Designing a minibinder against a heme-degrading domain-containing protein

The target is a heme-degrading domain-containing protein from Erysipelotrichales.

Target sequence: MEELLQLEKDLSFISFDHEDAYHLGQMLVDKVNTQNLKPLRIRIVLNHDIVFQYLMNGKNGEEWLNRKQKTVEMFEHSSYYIWTCQETNHQYDKYLDDDSMAICGGGFPLIVNDEIIGCCIVSGLQHDQDHQIIVDCLKELKRKKEDL

Starting binder sequence: MLKKLDKKLTPTEIYVYNKAQELLKEYGGKFTKEVISKLLKNQPYGETLKKILKEQGILNKELEKLIEEVKEEIDY

The two are predicted to dock like this:
Amino acid sequence: MEELLQLEKDLSFISFDHEDAYHLGQMLVDKVNTQNLKPLRIRIVLNHDIVFQYLMNGKNGEEWLNRKQKTVEMFEHSSYYIWTCQETNHQYDKYLDDDSMAICGGGFPLIVNDEIIGCCIVSGLQHDQDHQIIVDCLKELKRKKEDL
Amino acid sequence: MLKKLDKKLTPTEIYVYNKAQELLKEYGGKFTKEVISKLLKNQPYGETLKKILKEQGILNKELEKLIEEVKEEIDY
């Protein structure tokens, strides 16, 4: 749990615009191709607007994207952190049968100057792998932005 | 129908156990694909389900394979 909160802090940004969202989406697609992963559903939201959405070949529908987005927006943490809190402390029992929520990995808040301005959502792998691919791509994006 | 376990369960295990009992009672007492799909549809509890079934002595290769197929179809 503490490591996941630190990860949210470590992967925050000084700036994050629509071009950053586009690059993040492309990085996620590239990860699938280079690592031979299963196809993804990808959504990136900034200021309540979907600024990137891509359903790779073989994926249909956006229900899991909607559910994970709502979870991140409501609880203001990664959905994997929310999963971990449920597994250890039962903090979200009343949401387990709520079809509009997703207590599982694959949603991550986009934080700029300590404010949540959006989220990155991934569906299509195991839920812990959905979380990890977002983390890996955010680390790479942050590194690239710091090199400029 | 599932037997009562002697050891203390985590809250997630209790939730999955109770949901499984409810679905077995409603759908004829067998872990069919339909029962497993309903059990796993909202949350990724496939590993928890396998743990419970193993402790019950009823997890075999066929059932384990079916659980993995359902997880793949739900596509969290």
């Amino acid at each position: 749990m503490e490591e996941l909160l630190q990860l949210e802090k470590d992967l925050s940004f000084i700036s994050f615009d629509h071009e950053d969202a586009y690059h993040l989406g492309q990085m996620l697609v590239d990860k699938v191709n280079t690592q031979n992963l299963k196809p993804l559903r990808i959504r990136i939201v900034l200021n309540h607007d979907i600024v990137f959405q891509y359903l790779m070949n073989g994926k249909n529908g956006e229900e899991w994207l909607n559910r994970k987005q709502k979870t991140v927006e409501m609880f203001e943490h990664s959905s994997y952190y929310i999963w971990t809190c449920q597994e250890t402390n039962h903090q979200y029992d009343k949401y387990l049968d709520d079809d509009s929520m997703a207590i599982c990995g694959g949603g991550f808040p986009l934080i700029v100057n300590d404010e949540i301005i959006g989220c990155c959502i991934v569906s299509g792998l195991q839920h812990d792998q959905d979380h990890q691919i977002i983390v890996d791509c955010l680390k790479e994006l942050k590194r690239k932005k710091e090199d400029l | 129908m599932l037997k009562k376990l002697d050891k203390k369960l985590t809250p997630t295990e209790i939730y999955v156990y109770n949901k499984a009992q409810e679905l077995l009672k409603e759908y004829g007492g067998k872990f069919t694909k339909e029962v497993i799909s309903k059990l796993l549809k909202n949350q990724p509890y496939g590993e928890t389900l396998k743990k419970i079934l193993k402790e019950q002595g009823i997890l075999n290769k066929e059932l384990e394979k079916l659980i993995e197929e359902v997880k793949e179809e739900i596509d969290y």

All structures and effects described here come from computation, not from experiment.

The first trial is K19S + N42D. The binder's K19 forms a salt bridge with the target's D97, and its loop residue N42 hydrogen-bonds to the target's R67 and D99. Predicted binding is impaired, and the variant cannot be placed reliably. Removing a positive charge and adding a negative one near two aspartates may be the cause, though the changes cannot be separated.

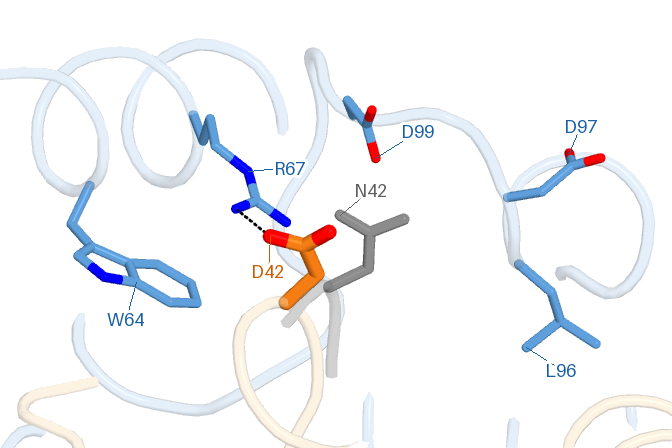
N42D, with the old side chain in gray, the new one in orange, and target residues including R67, D97 and D99 in blue. The close-ups each come from a single predicted structure, whose polar contacts are dashed; the text counts only contacts that most of the models share.

Next is I14E, at a position in the binder's first helix with no consistent target contact. Predicted binding gets better, and this design becomes the template, the base for further changes. E14 makes no consistent contact either, so any benefit is probably indirect. Elsewhere, the binder's Y45 gains a hydrogen bond to the target's E87.

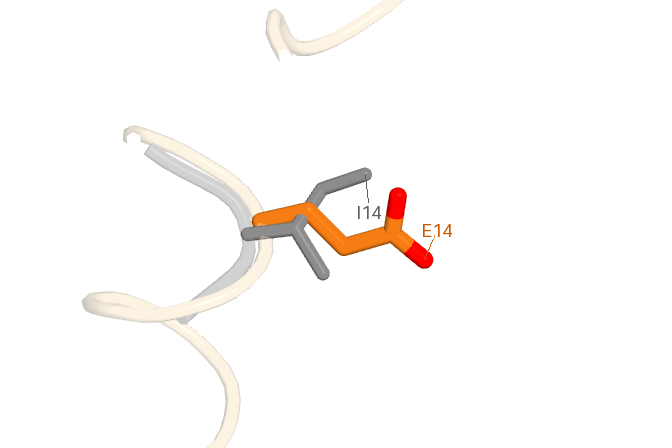
I14E, with no target residue near enough to be drawn.

P11G replaces a first-helix proline that rests against the target's H90. The change is predicted to be roughly neutral, and the template stays. Glycine only grazes Q86, H90, D93 and L96 on the target, suggesting that the proline's packing is dispensable.

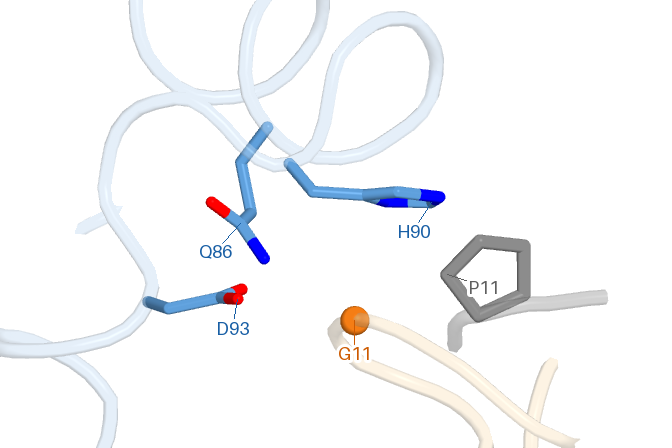
P11G beside the target's Q86, H90 and D93.

In Y15W + K41F, the binder gives up a tyrosine that lies against the target's L96 and hydrogen-bonds to D97, and a second-helix lysine that pairs with the target's D99. Predicted binding is severely impaired, with no trustworthy arrangement of the complex. Losing a hydroxyl and a positive charge in favor of bulky rings plausibly suits this acidic loop poorly.

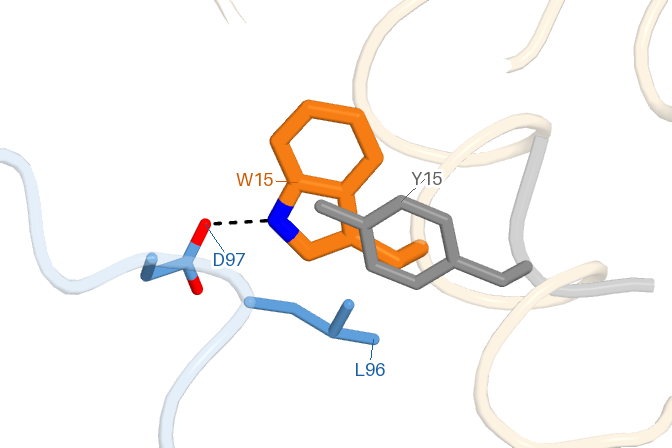
Y15W beside the target's L96 and D97.

Y76F removes the hydroxyl from the binder's C-terminal residue, which leans on the target's W64 and bonds through its backbone to K68 and S123. Predicted binding gets much worse. Phenylalanine keeps those contacts and adds H127 and G124, so the local contacts do not explain the drop. Farther off, the binder's T12 and K19 lose their links to the target's E87 and D97.

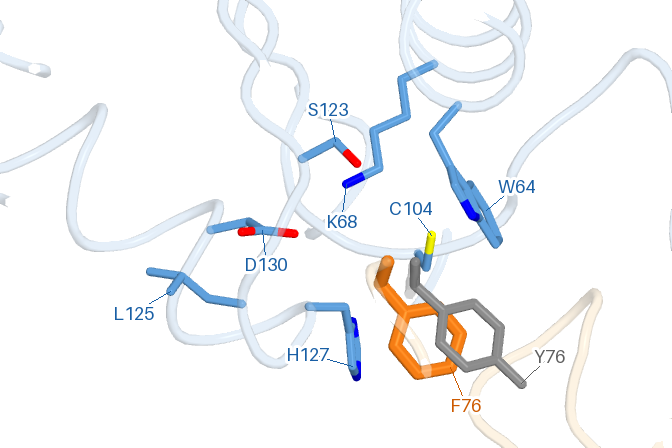
Y76F among target residues including W64, K68, S123, H127 and D130.

E72D shortens a glutamate in the binder's fourth helix that forms a salt bridge with the target's K38. The change is predicted to be unfavorable. D72 holds K38 only through its backbone, probably because the shorter side chain cannot reach the lysine's charge.

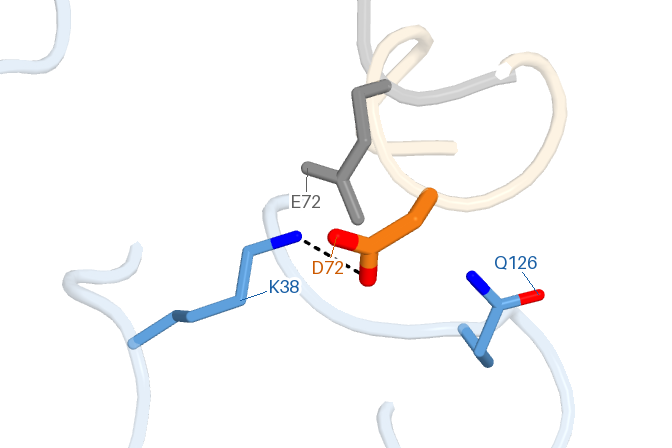
E72D near the target's K38 and Q126.

K19S + K71A removes the binder's salt bridge to the target's D97, along with a fourth-helix lysine that has no regular partner. Binding is predicted to be badly impaired, and no dependable binding position emerges. Both trials containing K19S end this way, which points toward the salt bridge, although K19S is never tested alone.

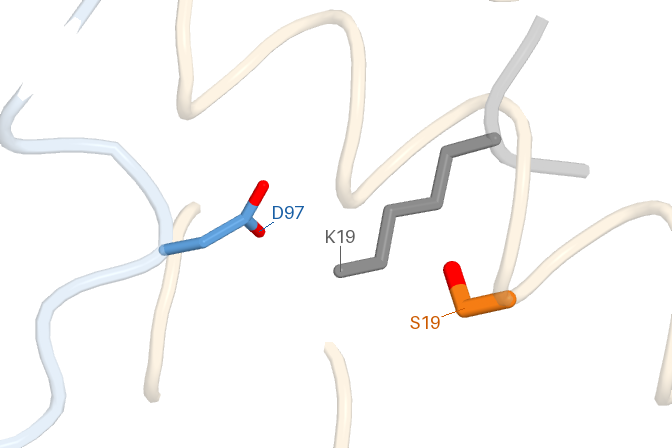
K19S near the target's D97, with the variant laid onto the earlier design's pose.

D75E lengthens an aspartate in the binder's tail. D75 forms salt bridges with the target's R41 and K59, and its backbone bonds to R41 and S123. Predicted binding gets much worse. E75 still pairs with K59 and now touches G124, but lets go of R41 and S123. The charge is unchanged, so the extra length likely pulls the backbone from its partners.

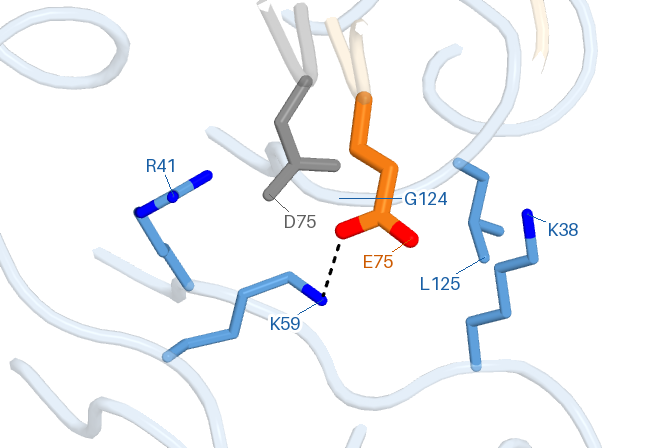
D75E among target residues including R41, K59 and G124.

L9M + Y45A alters two binder loop residues: L9, which stays clear of the target, and Y45, which hydrogen-bonds to the target's E87. The pair is unfavorable for predicted binding. Neither new residue makes a lasting contact, and the binder's nearby Q43 loses its hold on L96. Removal of the tyrosine is the likelier cause, but it is not isolated.

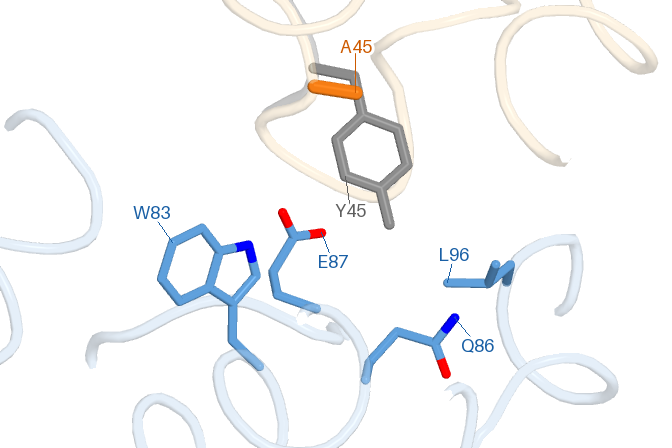
Y45A near the target's W83, Q86, E87 and L96.

P11M puts a long side chain in place of the binder proline that touches the target's H90. Predicted binding is impaired. Methionine lies against D93 instead, and the neighboring binder residue T12 trades E87 for Q86. Since glycine is tolerated here, added bulk may be nudging the helix out of place.

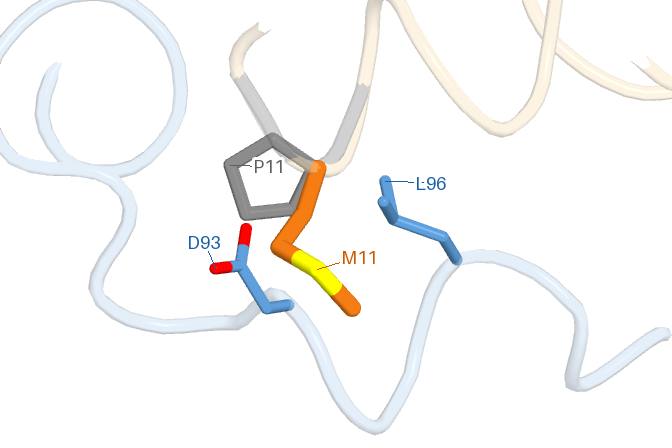
P11M near the target's D93 and L96, with the old binder laid onto the new pose.

With E72Y, an aromatic ring replaces the binder glutamate paired with the target's K38. Predicted binding gets worse. Tyrosine lies along K38 and bonds to it through the backbone, while the binder's D75 picks up a salt bridge to that lysine. As with E72D, these substitute contacts apparently do not make up for the original pairing.

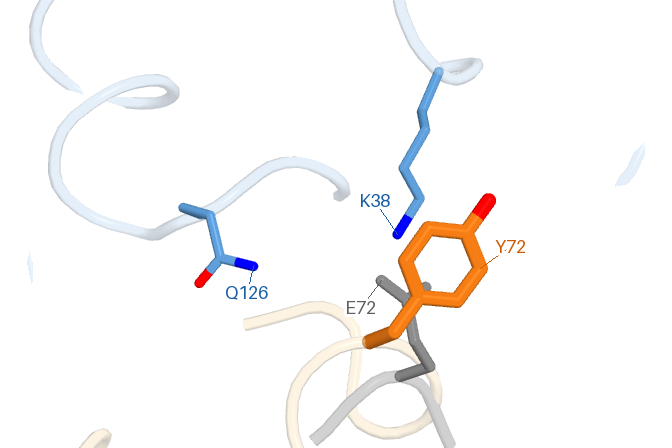
E72Y near the target's K38 and Q126.

P44N replaces a binder loop proline nestled against the target's C104 and H127. The change is predicted to be strongly unfavorable. Asparagine only skims H127, and the binder's salt bridges to D97 and D99 disappear. Proline probably supplies both a compact nonpolar surface and a stiff backbone that positions the loop.

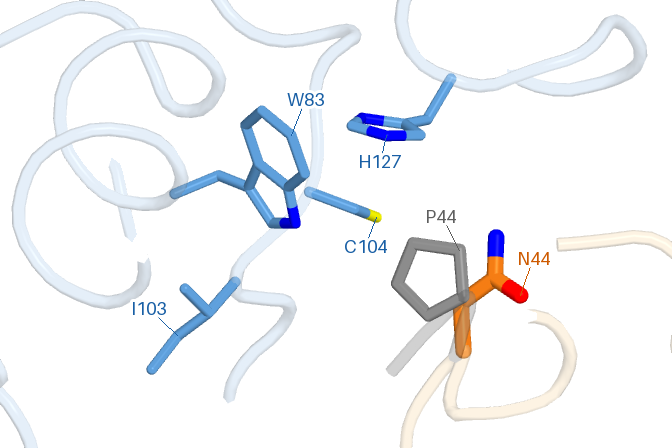
P44N among the target's W83, I103, C104 and H127.

Q43L + I74V changes two more binder contacts. The loop residue Q43 touches the target's L96 and hydrogen-bonds to its backbone, while I74, in the fourth helix, rests on W64 and bonds to it through the backbone. Predicted binding is impaired. L43 touches L96 and I103 but has no side-chain hydrogen bond to offer, and V74 leaves W64 for a backbone bond to Q126. Either loss could be responsible.

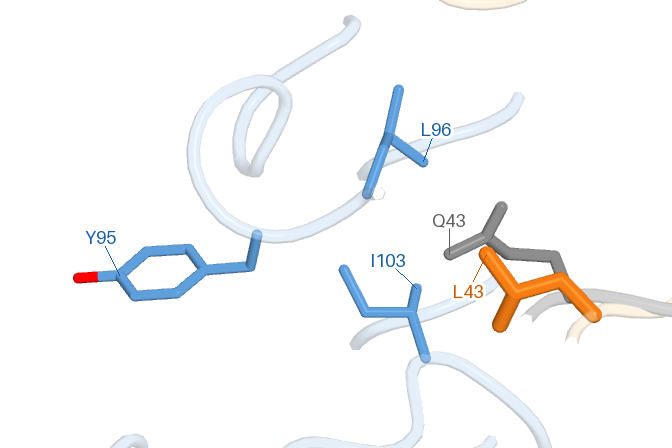
Q43L beside the target's Y95, L96 and I103.

N42Y enlarges the binder asparagine that hydrogen-bonds to the target's R67 and D99. Predicted binding gets worse. The ring lies against both residues, but only a backbone bond to R67 remains, and the binder's Y15 loses its bond to D97. A small, neutral amide seems to suit this charged patch better.

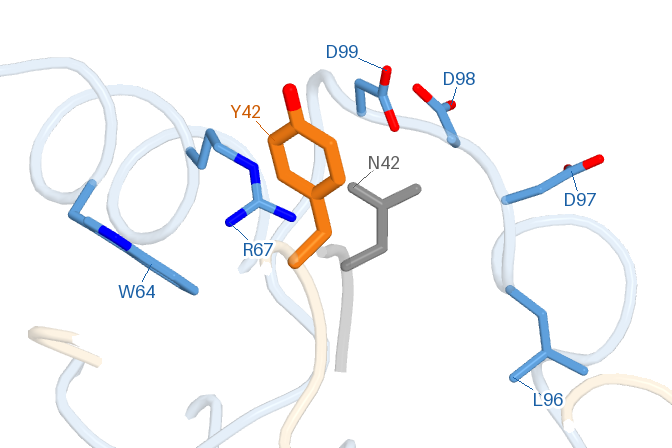
N42Y among target residues including R67, D97 and D99.

K41R + E72R places arginine at two binder positions that form salt bridges, K41 with the target's D99 and E72 with its K38. The pair is predicted to be strongly unfavorable, and the binder finds no convincing placement. K41R keeps its charge, whereas E72R puts a positive group near a lysine, making repulsion a reasonable but untested explanation.

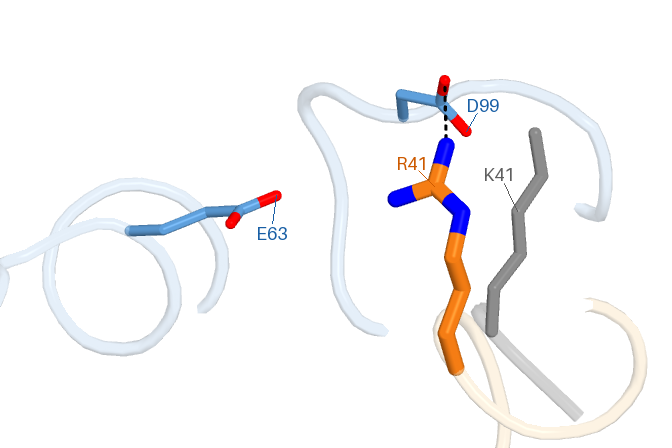
K41R near the target's E63 and D99.

P11G + D75G removes the binder proline that touches the target's H90 and the aspartate that engages its R41, K59 and S123. Predicted binding is greatly improved, and this design becomes the template. The backbone of G11 now bonds to the target's Q86 and E87, while the binder's T10 gains E87 and T12 gains W83. G75 gives up the salt bridges but keeps the backbone bond to R41. P11G alone is about neutral, so the gain appears to need D75G, either by itself or in combination. Small, flexible residues may let both ends of the interface settle more closely.

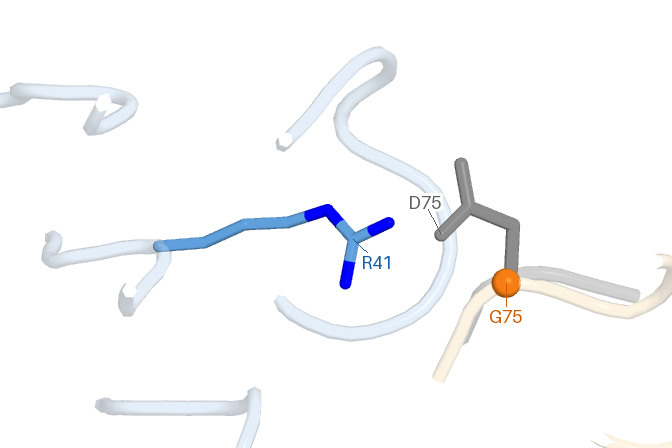
D75G beside the target's R41, with the old binder laid onto the new pose.

G46A adds a methyl group in the binder's third helix, where glycine has no persistent target contact. Predicted binding stays about where it was, and the template is kept. Alanine makes no contact either, so the position seems to tolerate this small addition.

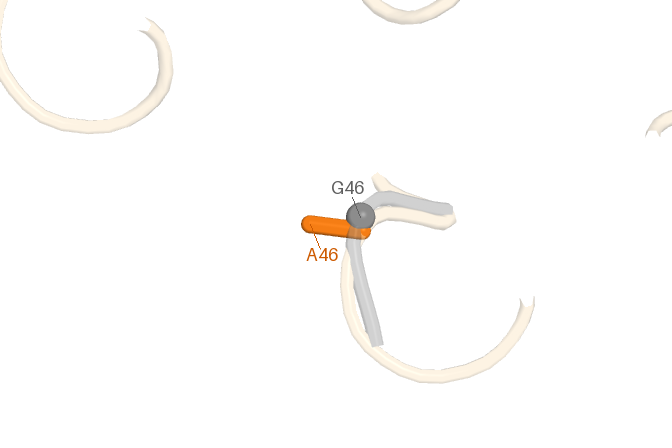
G46A, with no target residue near enough to be drawn.

The best design overall carries P11G + I14E + D75G. It is predicted to bind far better than the starting binder, with a confidently modelled interface.

Final binder sequence: MLKKLDKKLTGTEEYVYNKAQELLKEYGGKFTKEVISKLLKNQPYGETLKKILKEQGILNKELEKLIEEVKEEIGY

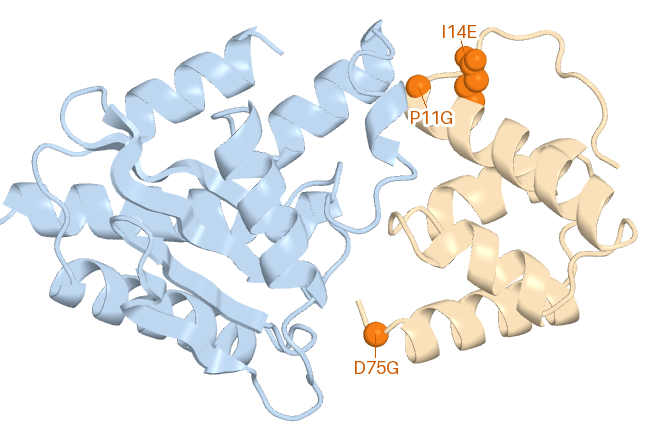
The whole final complex, with the target in pale blue, the binder in pale orange, and side chains that differ from the start as orange spheres.

Against the target's W83, Q86 and E87, the predictions favor a close approach by the binder's first helix, with hydrogen-bonding threonines at 10 and 12 and glycine at 11, where methionine's bulk is best avoided. Glutamate is favored over isoleucine at binder position 14, and in the final model it rests against the target's H90.

Along the target's loop from L96 to C104, the predictions favor polar donors combined with snug packing. The binder's Y15, K19 and N42 all engage D97, Q43 bonds to the target backbone, P44 sits against W64 and C104, and Y45 lies on W83. Designs that put a negative charge or a large ring at 42, or give up the proline at 44, fare worse, although several of these positions are tested only in paired changes.

In the binder's tail, the predictions favor tyrosine at 76, which in the final model packs against W64 and hydrogen-bonds to K68 and D130. Glycine at 75, together with glycine at 11, keeps the backbone bond to the target's R41 without needing a salt bridge. Glutamate at 75 and phenylalanine at 76 are costly despite looking conservative. Glutamate remains the safest choice tested at 72, even though its pairing with K38 is absent from the final model.